Interviewer: The target is a cupin domain-containing protein from Actinomycetota.

Target sequence: MQITRSSTDTQKGPADWFTGDVYIDAVAAPAGTSTFAAAAVHFTPGARTAWHTHPHGQTIFVTEGVGLCQRENAPIEEIRPGDRVFFEPGENHWHGAAPNRFMLHIAMQQNDESGSPVTWGRHVTDEEYGDTPAGARAPAGSGTRATASSSTA

Starting binder: PSEEEIIRRQAKALLLVGARSEDPEDLIVGADIVKALMDGKWREYPGLVADLKEVLDAVGPDIYNISPRNRERFLEVVRKHADAMKRYRAR

Designer: All structures and binding effects here are computed, and none has been tested experimentally.

Interviewer: Take Lys12Glu+Glu22Gly in the binder. Lys12, on the first helix, forms a salt bridge with the target's Asp25 and hydrogen-bonds to its Ser7 backbone. Loop residue Glu22 grazes target Arg101. Better or worse binding?

Designer: Far worse, by prediction, with no reliable bound structure. Placing a negative charge beside Asp25 probably turns attraction into repulsion, though the glycine could contribute.

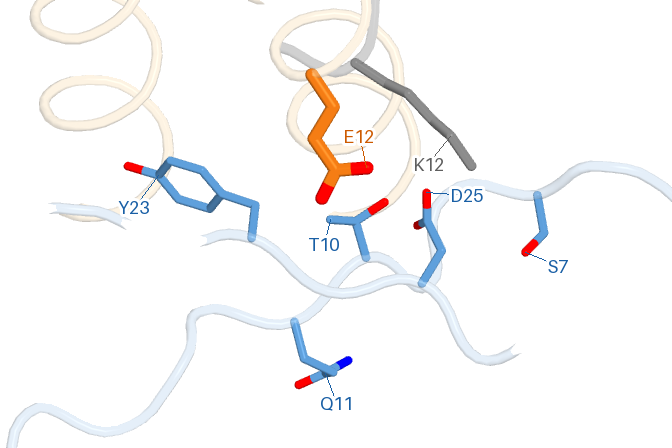
Lys12Glu laid onto the starting pose near target Ser7 and Asp25, with the old side chain gray, the new one orange and target residues blue. In every panel, a dashed line is a polar contact in that particular model; the text counts only contacts that most of the models share.

Interviewer: Is Arg8Phe+Leu15Val likely to be stickier? On the first helix, Arg8 touches target Thr8 and hydrogen-bonds to the Thr10 backbone, while Leu15 rests against target Tyr23, His42 and Phe102.

Designer: No, it is predicted to be much less sticky. Phe8 keeps Thr8 but cannot make the hydrogen bond, and the shorter Val15 trades Tyr23 for target Leu104. Either loss could matter.

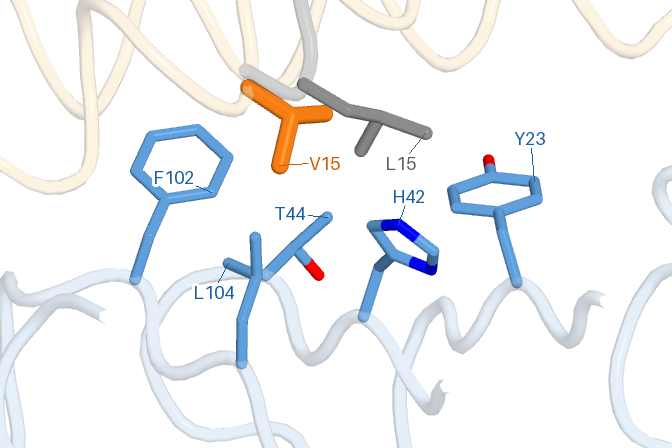
Leu15Val with target Tyr23, His42, Phe102 and Leu104.

Interviewer: Leu14 skims target Phe102. On the second helix, Ala31 meets target Thr44 and Phe102, and Val34 meets Tyr23. Is Leu14Met+Ala31Met+Val34Gln stronger or weaker?

Designer: Much weaker in the model, which finds no convincing pose. Methionine may crowd the space alanine fits, and polar glutamine may suit the aromatic surface poorly.

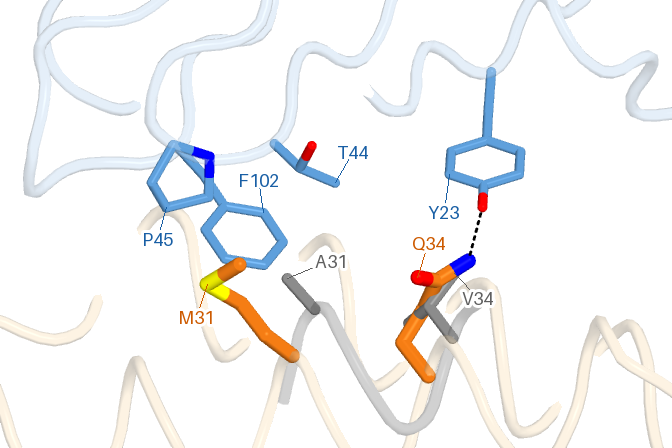
Ala31Met+Val34Gln with target Tyr23, Thr44 and Phe102.

Interviewer: Would you order Val34Lys+Asp39Glu? Val34 lies against target Tyr23, and Asp39, on the same helix, pairs with the target's Lys12.

Designer: No, predicted binding drops sharply, again without a dependable pose. Glutamate preserves the charge at 39, so I suspect the lysine, which puts a charge on a hydrophobic contact.

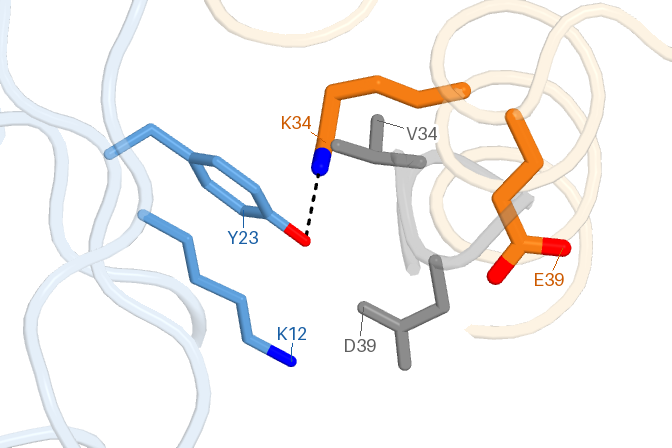
Val34Lys+Asp39Glu with target Lys12 and Tyr23.

Interviewer: Does Val34Ile+Tyr64Asp add stickiness? Besides Val34 on target Tyr23, it changes a loop tyrosine that leans on target Ser6.

Designer: Yes, it is predicted to be stickier and becomes the current lead. Ile34 reaches both Tyr23 and Phe102, and Asp64 hydrogen-bonds to Ser6. Fuller hydrophobic packing and the new polar bond are both plausible causes.

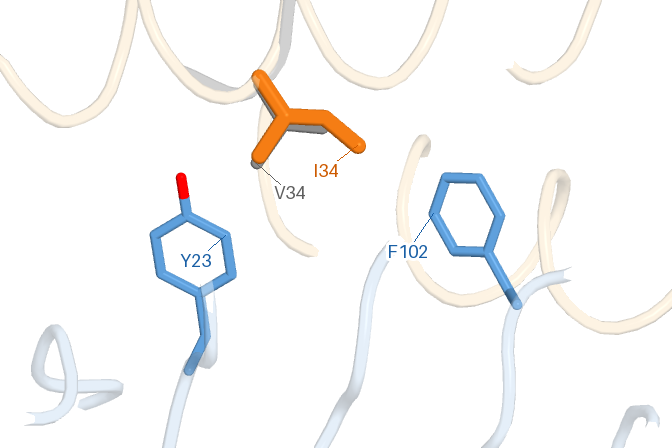
Val34Ile with target Tyr23 and Phe102.

Interviewer: On the second helix, Leu27 contacts target Arg101 and Phe102, and Ile28 brushes Asn100. Which way does Leu27Ala+Ile28Arg go?

Designer: Toward stronger computed binding, so it is the new lead. Ala27 retains only Phe102, and Arg28 has no lasting target contact. The contacts don't explain the gain.

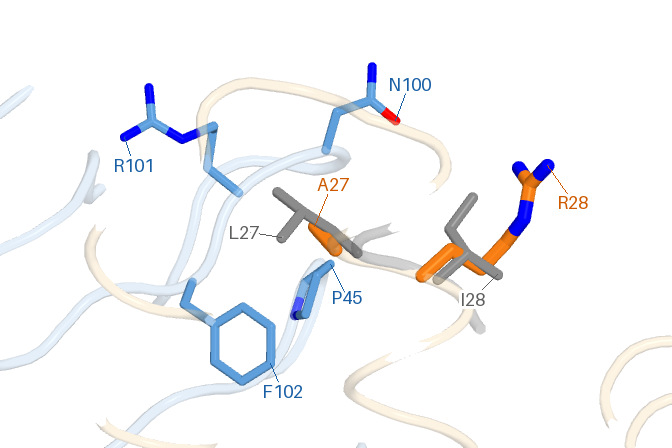
Leu27Ala+Ile28Arg with target Asn100, Arg101 and Phe102.

Interviewer: Is Ser21Thr+Ala31Glu+Asp39Phe worth ordering? Loop residue Ser21 makes a backbone hydrogen bond to target Arg101, Ala31 sits against Thr44 and Phe102, and Asp39 pairs with target Lys12.

Designer: No, modelled binding is far worse. Thr21 keeps its bond, and Phe39 merely rests on Lys12. Glu31 hydrogen-bonds to Thr44 but leaves Phe102 and approaches the target's Asp21, where repulsion may outweigh the new bond.

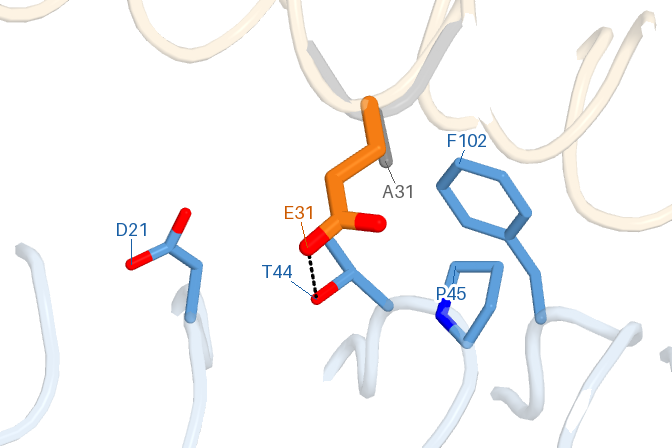
Ala31Glu with target Asp21, Thr44, Pro45 and Phe102.

Interviewer: Would Arg8Lys+Pro24Glu be stickier? Arg8 hydrogen-bonds to the target backbone at Thr8 and Thr10, and Pro24, early in the second helix, touches target Asn100.

Designer: No, likely unchanged. Lys8 only grazes Thr8, while Glu24 adds a hydrogen bond to Asn100. The effects may cancel, or both may be minor. The lead stays.

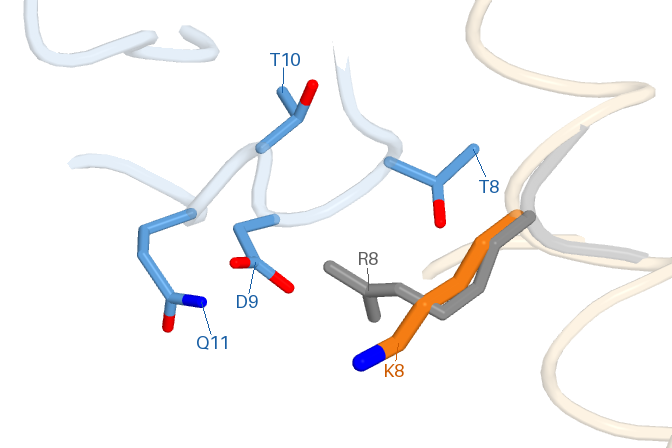
Arg8Lys with target Thr8 and Thr10.

Interviewer: Is Pro24Val+Ile34Ala+Ile63Met stronger or weaker? Pro24 meets target Asn100, Ile34 spans Tyr23 and Phe102, and loop residue Ile63 has no regular target partner.

Designer: Far weaker, as predicted. Val24 still meets Asn100 and Met63 remains uninvolved, but Ala34 hardly reaches Tyr23 and loses Phe102. That missing hydrophobic bulk is the likeliest cause.

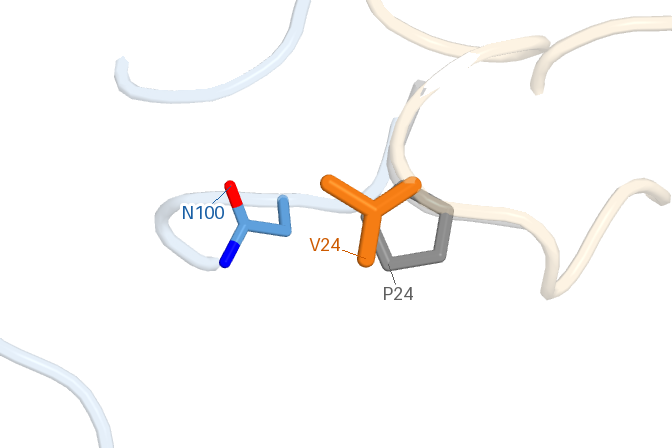
Pro24Val with target Asn100.

Interviewer: Does Leu15Phe+Ala27Val bind better or worse than the current lead? Leu15 contacts target Tyr23, His42 and Phe102, and Ala27 also touches Phe102.

Designer: Neither; the prediction is about the same. Phe15 gives up Tyr23 and picks up target Phe43, Met103 and Leu104, while Val27 adds Pro45. Binder Ala19 loses its hold on target Glu64 and Gly65, so the contacts seem rearranged without being improved.

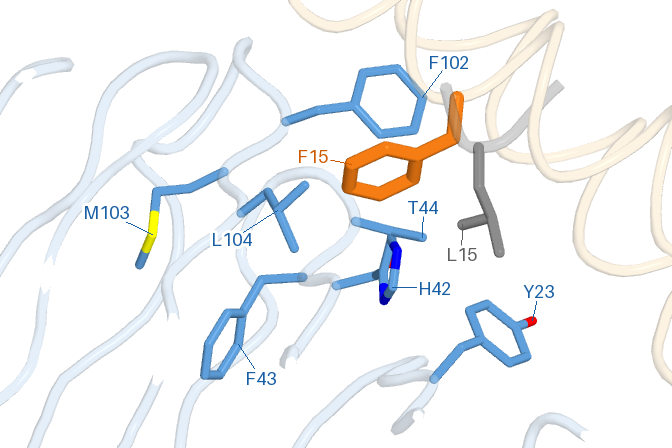
Leu15Phe with target Tyr23, His42, Phe43, Phe102, Met103 and Leu104.

Interviewer: Is Ile34Met+Lys35Glu stickier? Ile34 bridges target Tyr23 and Phe102. Lys35 forms a salt bridge with target Asp21, though it also lies near the target's positive Lys12.

Designer: No, likely less sticky. Met34 holds only Tyr23, and Glu35 faces Asp21 with the same charge. Thinner packing and repulsion may both cost something.

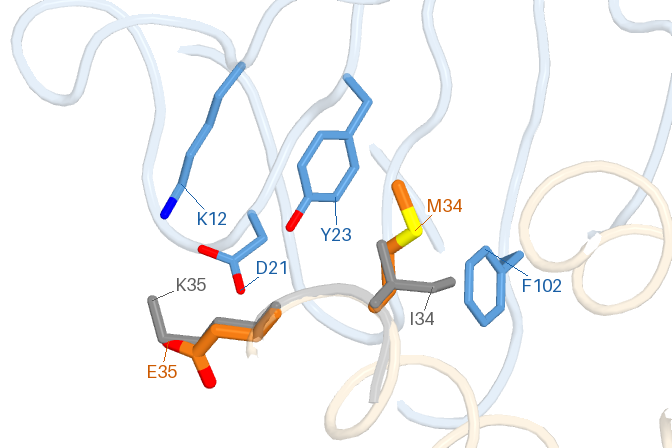
Ile34Met+Lys35Glu with target Lys12, Asp21, Tyr23 and Phe102.

Interviewer: How would you describe Ala27Phe+Lys35Asn+Asp39Gln? Ala27 touches target Phe102, while Lys35 and Asp39 pair with target Asp21 and Lys12, respectively.

Designer: As a much weaker binder in the model. Phe27 spreads across Asn100, Arg101 and Phe102, but the neutral Asn35 and Gln39 scarcely touch the target. Losing both salt bridges may be responsible, or the ring may be too bulky.

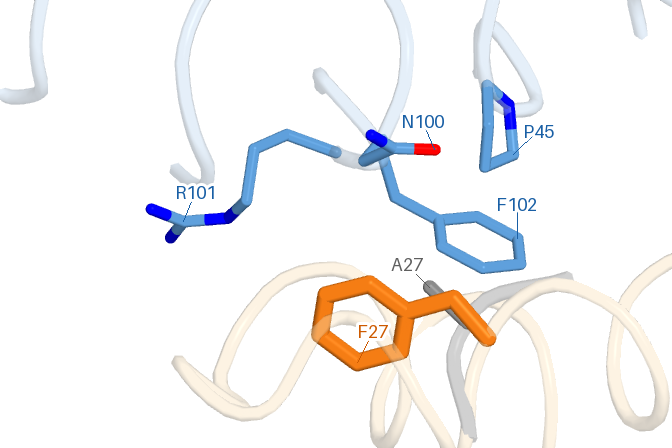
Ala27Phe with target Asn100, Arg101 and Phe102.

Interviewer: Should I order Arg8Lys+Ala19Ile+Ile34Val? Arg8 bonds to the target backbone, and Ile34 covers Tyr23 and Phe102. Ala19, on the first helix, touches target Glu64 and shares a backbone hydrogen bond with Gly65.

Designer: No, predicted binding drops. Ile19 gains Leu104 but loses the Gly65 bond, Val34 loses Phe102, and Lys8 loses its hydrogen bonds. Since Arg8Lys appeared in a neutral variant, I lean toward the other two as causes.

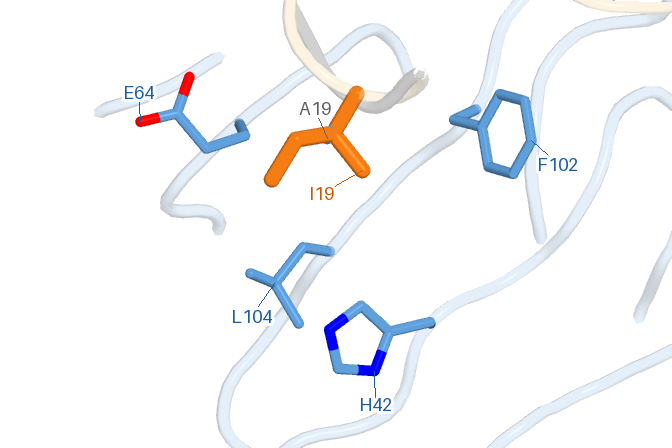
Ala19Ile with target His42, Glu64, Phe102 and Leu104.

Interviewer: Ala27 and Ile34 both touch target Phe102, and Ile34 also touches Tyr23. Does Ala27Ser+Ile34Phe make the binder stickier?

Designer: No, it is expected to be far less sticky. Ser27 keeps Phe102 and adds Arg101. Phe34 meets Tyr23 and Thr44 but not Phe102, and binder Leu15 comes off Tyr23, suggesting that the large ring disturbs neighboring packing.

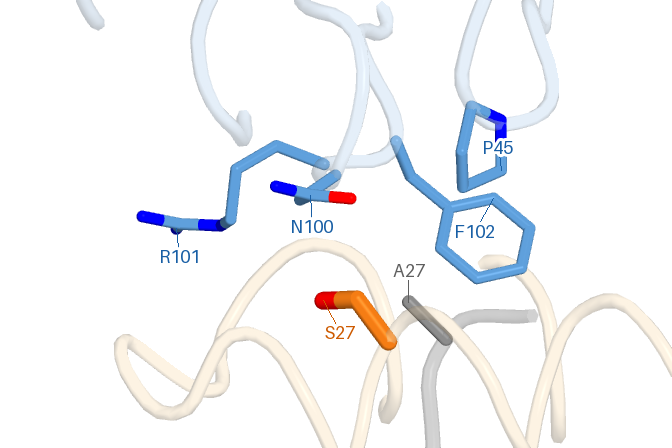
Ala27Ser with target Arg101 and Phe102.

Interviewer: Is Gln10Ala+Gly18Leu+Lys41Asp stronger or weaker? Gly18, on the first helix, only just reaches target Phe102. Gln10 on that helix and Lys41 in a loop have no persistent target contacts.

Designer: Stronger by prediction, and it becomes the current lead. Leu18 settles against Phe102, while Ala10 and Asp41 stay out of the interface. The added packing is an appealing explanation, but replacing glycine may also steady the helix, and the other substitutions could help indirectly.

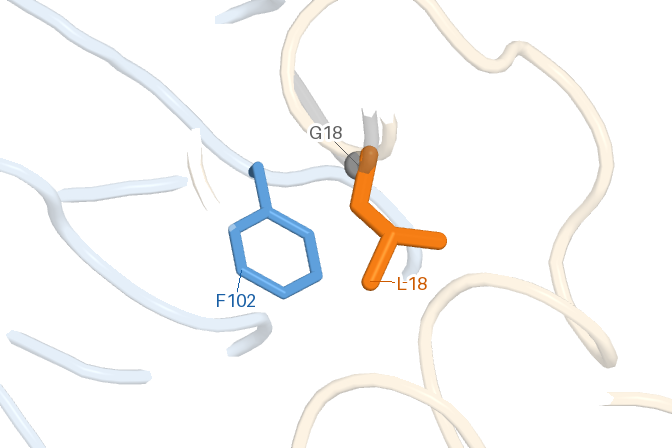
Gly18Leu with target Phe102.

Interviewer: Would Ala27Val+Asp39Tyr bind better or worse? Ala27 sits on target Phe102, and Asp39 has its salt bridge to target Lys12.

Designer: Neither; computed binding is about the same, so the lead stands. Val27 adds Pro45 and Arg101, Tyr39 lies along Lys12, and binder Glu22 gains a salt bridge to Arg101. The charge at 39 thus seems replaceable, which shifts suspicion in earlier losses toward positions such as 31 and 35.

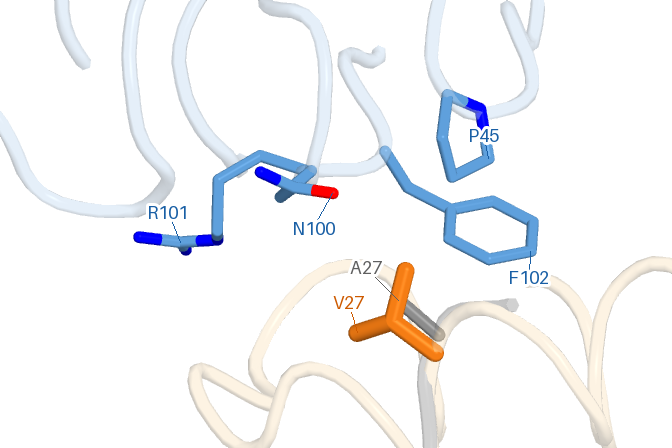
Ala27Val with target Pro45, Arg101 and Phe102.

Interviewer: Leu18 and Ala27 both rest on target Phe102. Is Leu18Phe+Ala27Ser any stickier?

Designer: No, likely unchanged. Both new residues keep that contact, although binder Leu15 loses it, so the ring may simply redistribute packing. Serine's tolerance here also points to Phe34 as the trouble in Ala27Ser+Ile34Phe.

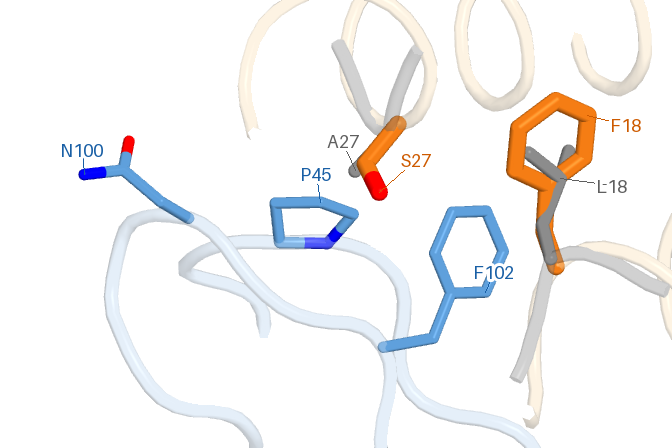
Leu18Phe+Ala27Ser with target Pro45, Asn100 and Phe102.

Interviewer: Which design comes out best overall?

Designer: The one carrying Gln10Ala+Gly18Leu+Leu27Ala+Ile28Arg+Val34Ile+Lys41Asp+Tyr64Asp. It is predicted to bind far better than the start, with a confidently modelled interface.

Final binder: PSEEEIIRRAAKALLLVLARSEDPEDARVGADIIKALMDGDWREYPGLVADLKEVLDAVGPDIDNISPRNRERFLEVVRKHADAMKRYRAR

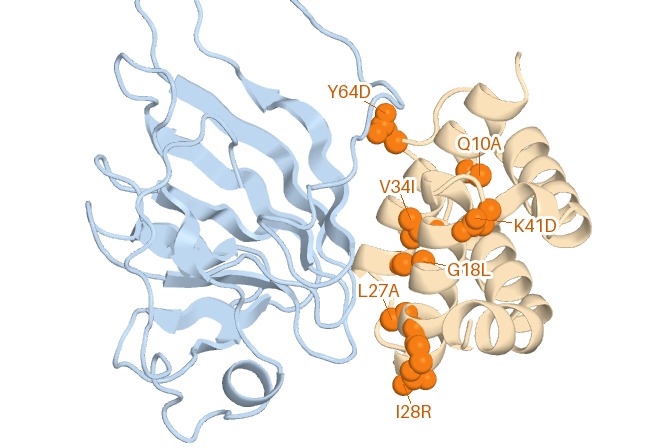
The whole final complex, with the target pale blue, the binder pale orange and side chains that differ from the start as orange spheres.

Interviewer: What does this target want from a binder?

Designer: The predictions favor well-fitted hydrophobic packing around the target's Phe102 and Tyr23, supplied by binder positions 15, 18, 27, 31 and 34. Leucine or phenylalanine suits 15 and 18. Position 27 accepts alanine, serine or valine, and 31 seems best left as alanine. Position 34 looks choosiest: isoleucine reaches both rings, and every variant replacing it is predicted to bind worse.

Around that patch, the models favor binder Lys12 opposite target Asp25, binder Lys35 opposite target Asp21, and a small Ala19 bonding through its backbone to target Gly65. Binder Asp64 offers target Ser6 a hydrogen bond, while the polar contacts at 8 and 39 appear more negotiable.

They argue against acidic residues at 12, 31 or 35, and against polar, tiny or aromatic ones at 34. Extra contacts alone often bring no predicted gain. Because these substitutions all came in combinations, each preference remains an inference.